# Recognition of a PepSY-like domain by a helical minibinder

The target is a putative beta-lactamase-inhibitor-like PepSY-like domain-containing protein from *Reichenbachiella*.

Target sequence: MNKHLALLIIGLLVAWSPTLAQDIPQNRVPSVIVNRFKQDFPKAYDIEWKVKNNQYNVEFETGIFTDHEIWYDTTGEIIRHEEEISHNELPSPVTAKLDRDFNGFRIDDAKRITTSSTVDYSVELNSFTQEWKIIFDKNGEISTQIAD

Starting binder: NVLEFAREVIRAVRRIFRLFRDSDDEDGDEEFEASVRRAALRTLRQNLREFRESLGGEDSEEFRRVRRLLIKAFYKRYRKFRRERRRHLRRRRQ

Backbone model:
């Protein structure tokens, strides 16, 4: 079978499928978590739930395709919230660091990462030869730098 | 409404990308990624043609605005697909 023909056929079938593997339905998520989520994000759409290691993960969108991802513990507390942001929402020390140390890279994605104790910024960078995922604090200090 | 249409189109595109994100069986990663992009783009184009027809077939400002929105959202999803697939392949090799 030609791989490209198989991709075309599978793509058509997937486009009509109501669910993909790896997600769990919302009725398998504790009501305390779902109620908290609906209260916080009443206009969320494209909501997808997953469970792993006693954490509940939700991916969703708000507004005009703004991506979100939240991890909840089993009691409904937010462990971590990742929210897509525009490049203009990055703190000045972060953009200064990017201009200084990563000249020649394009920003593919920028996210604000919020926990109970921290606000950090994740940046996906791309050049012709390298890709990086970098987590900054608000002062431009790097805590994580991973080759993609 | 128009926003709901746009959401359903991008949802279909996301499903295509998610299906192929975790595939281990392709050698030339750039060619595979491009073939997945082409398949998903055909889905986008078909939906845009149907939307234009629903508006009377004209290249209206409403149609152009929605097309720009969907093309931007499509390539954002494609870039995410590439990053996630490359991370998946690295984990499998380790």

All structures and effects on binding here are a model's predictions, not measurements.

## 1. R14→K/D27→V

In the binder, R14→K/D27→V produced much tighter predicted binding. On its first helix, R14 had formed salt bridges with target D46 and E48; in a shifted pose, lysine bridged D46 and E61. Loop position 27 made no steady contact either way. Lysine may have fitted this acidic patch better, though removing an aspartate could also have helped against an acidic target. This candidate became the reference.

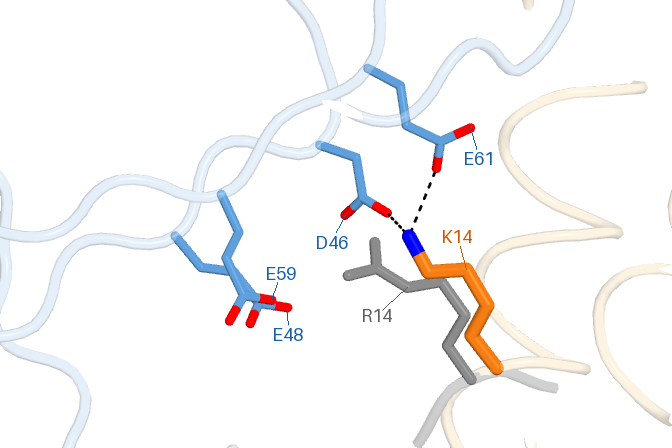
R14→K near target D46, E48, E59 and E61, with the old side chain gray, the new one orange and target residues blue. Dashes in these pictures mark polar contacts in a single prediction; the text follows the consensus of the predictions, so the two can differ.

## 2. F32→N/L70→R/R79→A

The F32→N/L70→R/R79→A candidate appeared a far weaker binder, and the model could not place it reliably. Binder F32 had rested against target K3, L70 had grazed F65, and R79 had bridged D108. Losing that charge pair or nonpolar packing might have been responsible. The reference stood.

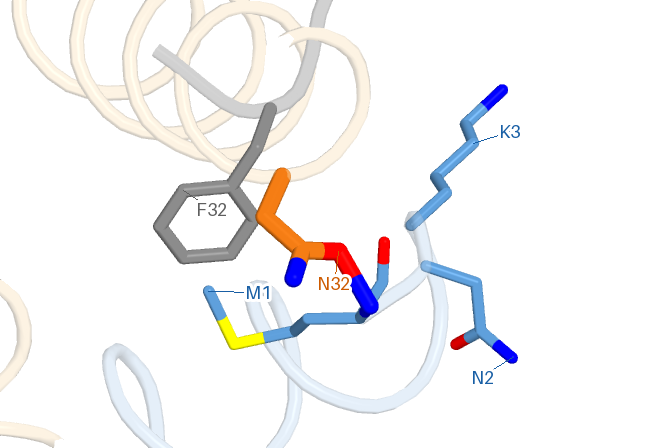
F32→N beside target M1, N2 and K3.

## 3. A6→M/S35→L/A73→F

Given A6→M/S35→L/A73→F, the model expected greatly diminished binding. Binder M6 pressed on target F65 and F73 on I64 and F65, while L35 lost serine's faint contact with target L7. Binder L69 left F65, and R83 lost its bridge to target D108. The added bulk may have displaced existing contacts, and the changes were discarded.

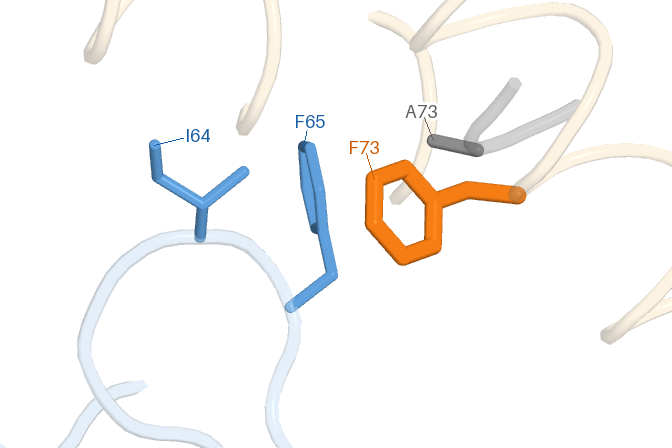
A73→F beside target I64 and F65.

## 4. D29→V/S35→D/R77→N

D29→V/S35→D/R77→N left predicted binding about the same, so the reference stayed. The binder gave up bridges from D29 to target K3 and from R77, on its third helix, to E61 and D67. As the pose shifted, binder R18 reached target D46 and K76 reached D67, perhaps compensating.

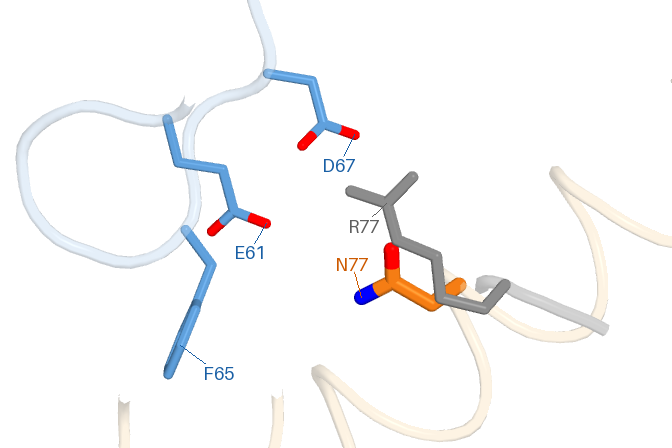
R77→N near target E61, F65 and D67.

## 5. R7→Q/R45→A/E62→N

Modelled with the target, R7→Q/R45→A/E62→N seemed a stronger binder and became the reference. Binder Q7 lay against target Y45 as arginine had, and positions 45 and 62 stayed clear of the interface. The contacts did not explain the gain.

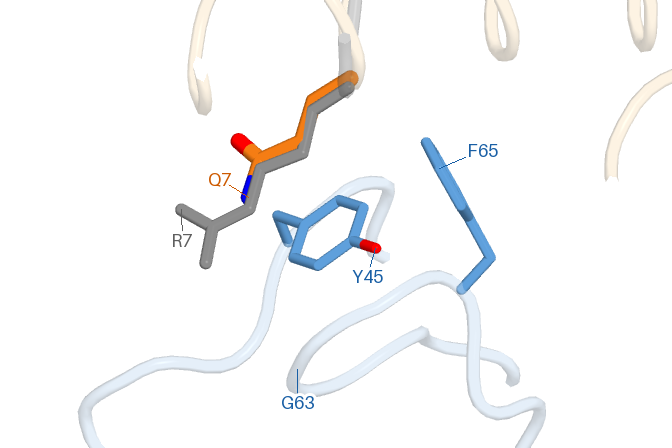
R7→Q near target Y45, G63 and F65.

## 6. Q7→E/R11→N/D25→Q

With Q7→E/R11→N/D25→Q, the expected binding fell sharply, and no dependable complex emerged. Binder Q7 and R11 had leaned on target Y45 and D46, while D25 had only brushed K3. Adding a negative charge and removing a positive one beside an acidic loop was plausibly unfavorable. The candidate was dropped.

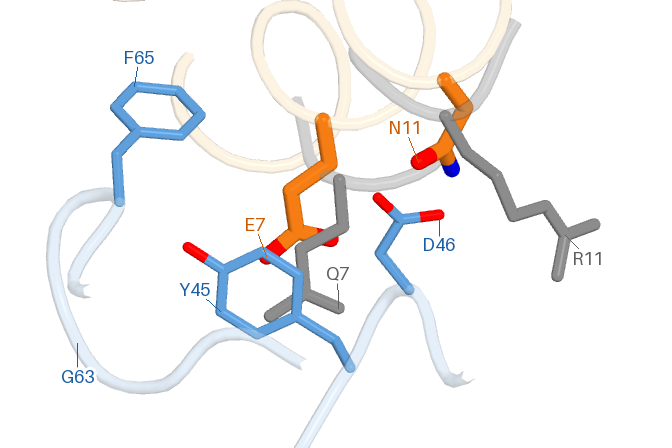
Q7→E/R11→N near target Y45, D46, G63 and F65.

## 7. I10→S/R83→H

The result of I10→S/R83→H was much weaker predicted binding. Binder S10 still met target F65, but offered little nonpolar surface. R83 had bridged target D108 and lain against E124; the shorter, largely neutral histidine touched D148 instead. The pose moved, and binder L19, F20 and L69 lost hydrophobic contacts. Either change could have contributed, and neither was kept.

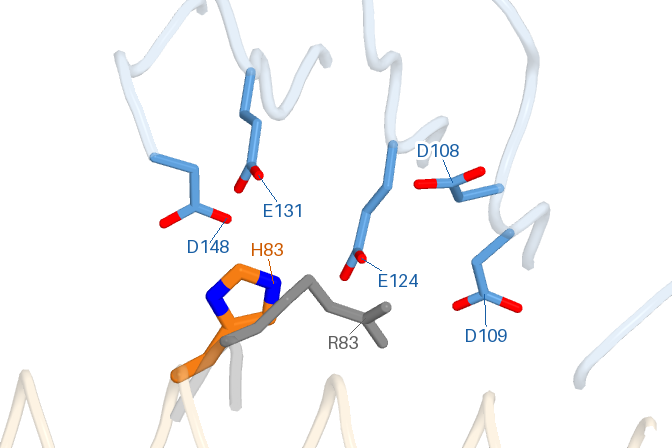
R83→H near target D108, D109, E124, E131 and D148.

## 8. F32→Q/S35→L/R83→Y

The F32→Q/S35→L/R83→Y candidate looked weaker in the model and was set aside. Binder Q32 skimmed target L13, and L35 lost light contacts with H4 and L7. Tyrosine, like histidine, forfeited the bridge to target D108 and only grazed D148 in a shifted pose, suggesting that position 83 needed positive charge.

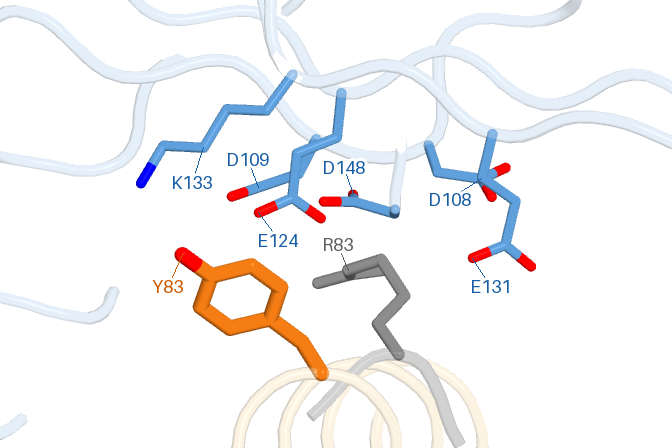
R83→Y near target D108, D109, E124, E131, K133 and D148.

## 9. I10→Q/L69→F

For I10→Q/L69→F, the model expected far poorer binding, leaving the reference in place. Both binder positions kept their partners, target F65 for Q10 and I64 and F65 for F69. However, binder K76 lost its hydrogen bond to the F65 backbone, and R86 its bridge to target E131. A polar amide or a bulky ring may have disturbed the fit around this hydrophobic loop.

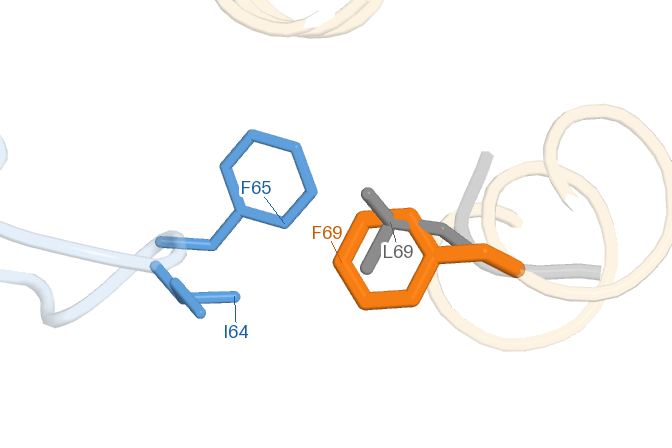
L69→F beside target I64 and F65.

## 10. Q7→R/V27→E/E30→P

Q7→R/V27→E/E30→P yielded essentially unaltered predicted binding and was not adopted. The restored binder arginine lay on target Y45, E27 lost valine's slight contact with K3, and position 30 remained uninvolved. Y45 apparently accepted either glutamine or arginine as a neighbor.

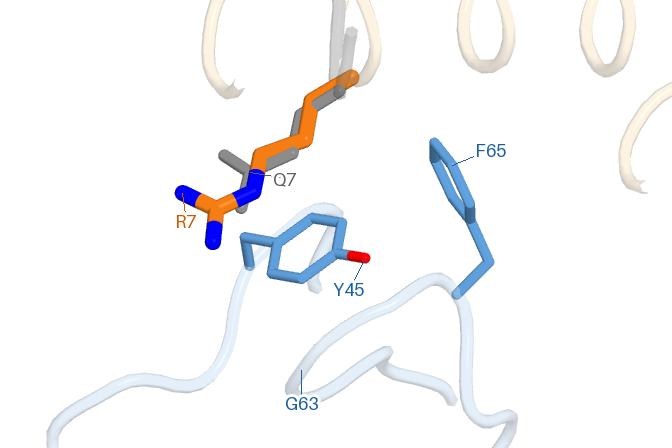
Q7→R near target Y45, G63 and F65.

## 11. K72→I/A73→G/R90→K

In the modelled complex, K72→I/A73→G/R90→K appeared stronger, and it became the reference. Binder I72 newly brushed target I64 and F65, G73 touched F65 more lightly than alanine had, and K90 preserved arginine's hydrogen bond to the D148 backbone. Binder L69 left F65, but Q7 gained a hydrogen bond to the target G63 backbone and K80 a bridge to E84. Extra room at 73 may have let the loop settle, though no change was tested alone.

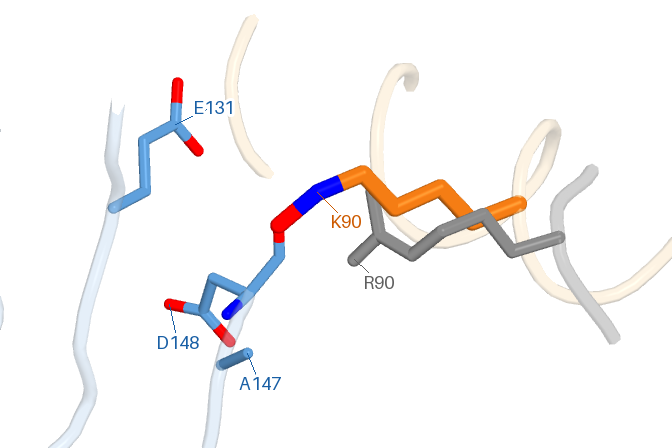
R90→K near target E131, A147 and D148.

## 12. F20→Y/V36→A

Given F20→Y/V36→A, the model anticipated little difference, and the reference held. The pose shifted, and binder Y20 lost phenylalanine's packing against target I10; position 36 made no steady contact before or after. That hydrophobic contact therefore seemed dispensable here.

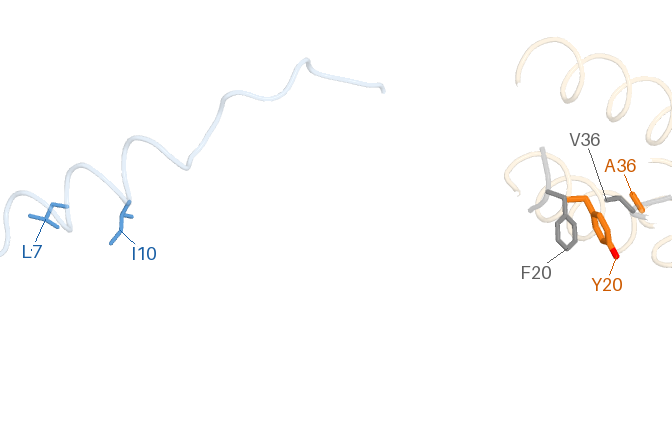
F20→Y/V36→A, with target L7 and I10.

## 13. S35→D/R67→V/Y75→N

What S35→D/R67→V/Y75→N produced was much the same predicted binding, and it was not carried forward. Binder D35 came to rest against target L7, while positions 67 and 75 remained outside the interface, which probably explained their tolerance.

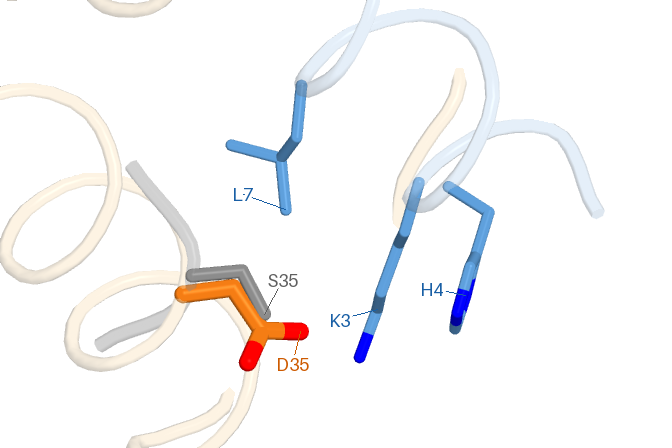
S35→D near target K3, H4 and L7.

## 14. L19→R/R38→N/L69→A

The L19→R/R38→N/L69→A candidate was modelled as a much weaker binder and discarded. Binder positions 19 and 38 had no steady partners before or after. L69 had fitted against target I64, whereas alanine only skimmed I64 and F65. The pose moved, breaking the links from binder Q7 to target G63 and K80 to E84. Together with the phenylalanine candidate, this suggested that 69 suited a medium-sized hydrophobic residue.

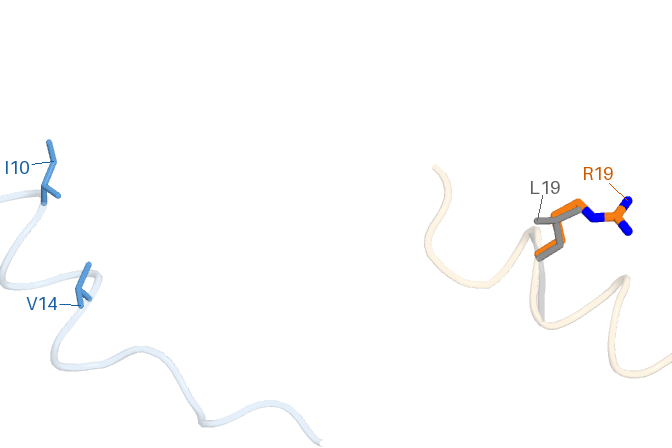
L19→R near target I10 and V14.

## 15. L3→V/K76→I/R87→P

With L3→V/K76→I/R87→P, binding was expected to diminish, so the reference remained. Binder V3 lost faint contacts with target G63 and I64. I76 still lay against target F65 but, lacking lysine's amino group, could neither hydrogen-bond to its backbone nor bridge E84. Proline removed the bridges from binder R87 to target E124 and D148, and may have distorted the helix.

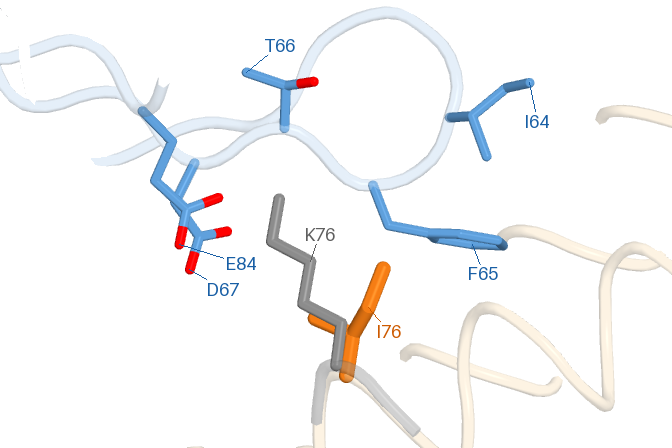
K76→I near target I64, F65, T66, D67 and E84.

## 16. F20→L/R86→E

F20→L/R86→E gave weaker predicted binding and was not retained. Binder L20 exchanged packing on target I10 for a glancing contact with L7. The charge reversal at 86 removed the bridge to target E131, and in the shifted pose binder R83 lost D109 and E124. Since Y20 had also left target I10 without evident cost, the reversal was the likelier cause.

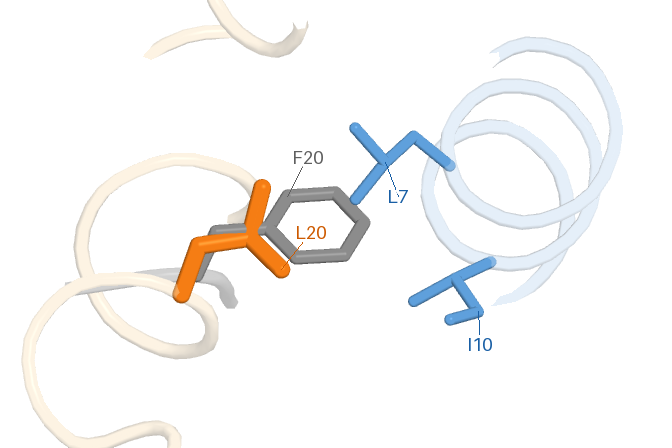
F20→L beside target L7 and I10.

## 17. K14→R/K80→Q/R83→D

The K14→R/K80→Q/R83→D candidate seemed far weaker in the model and was dropped. Binder R14 kept lysine's bridges to target D46 and E61. Q80 replaced bridges to D67 and E84 with a hydrogen bond to D67. D83 lost arginine's bridges to target D108, D109 and E124 and put a like charge beside E124, while binder R87 lost its bridge to D148. The charge changes at 80 and 83 were the probable cause.

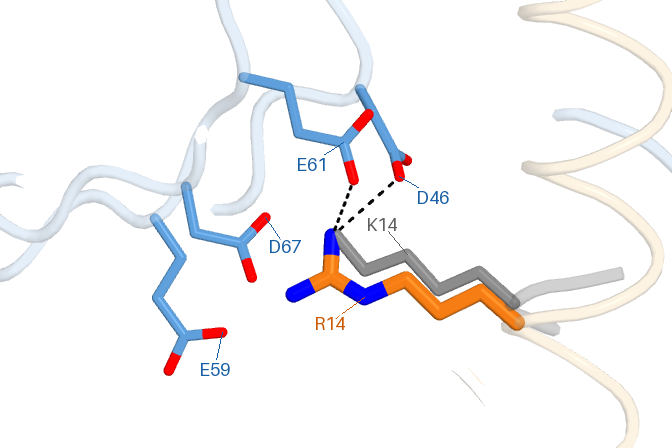
K14→R near target D46, E59, E61 and D67.

## The best design

Candidate 11 was best overall, with a confidently modelled interface and predicted binding far better than the start. It carried R7→Q/R14→K/D27→V/R45→A/E62→N/K72→I/A73→G/R90→K.

Final binder: NVLEFAQEVIRAVKRIFRLFRDSDDEVGDEEFEASVRRAALRTLAQNLREFRESLGGEDSENFRRVRRLLIIGFYKRYRKFRRERRRHLKRRRQ

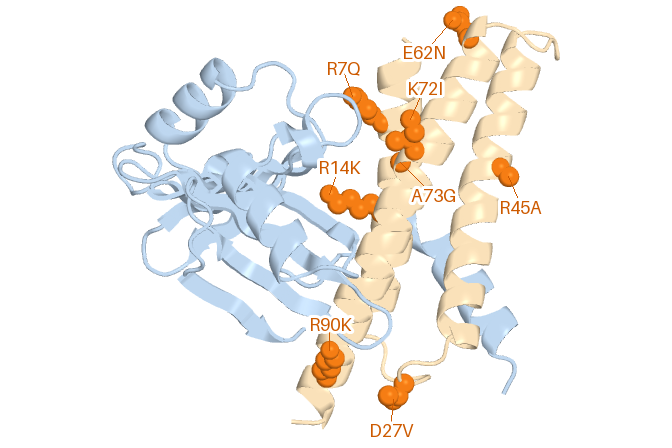
The final complex, with the target pale blue, the binder pale orange and side chains differing from the start as orange spheres.

## What the target asked of a binder

The predictions favored long, positively charged side chains facing the target's acidic surface. On the binder's first helix, R11, K14 and R18 met target D46, E48 and E61. On the third, K76, R77 and K80 served E61, D67 and E84, while R79, R83, R86 and R87 covered D108, D109, E124, E131 and D148. Every candidate replacing R83 fared worse, whereas R77 appeared expendable.

Around target I64 and F65, the model favored moderate hydrophobic bulk at binder I10 and L69, a small residue at 73, and K76 bonding to the backbone. Glutamine or arginine suited position 7 beside target Y45.

The predictions argued against acidic residues at binder 7, 83 or 86, polar residues at 10, and large rings at 69 or 73. Because changes always came in groups, these preferences remained inferences.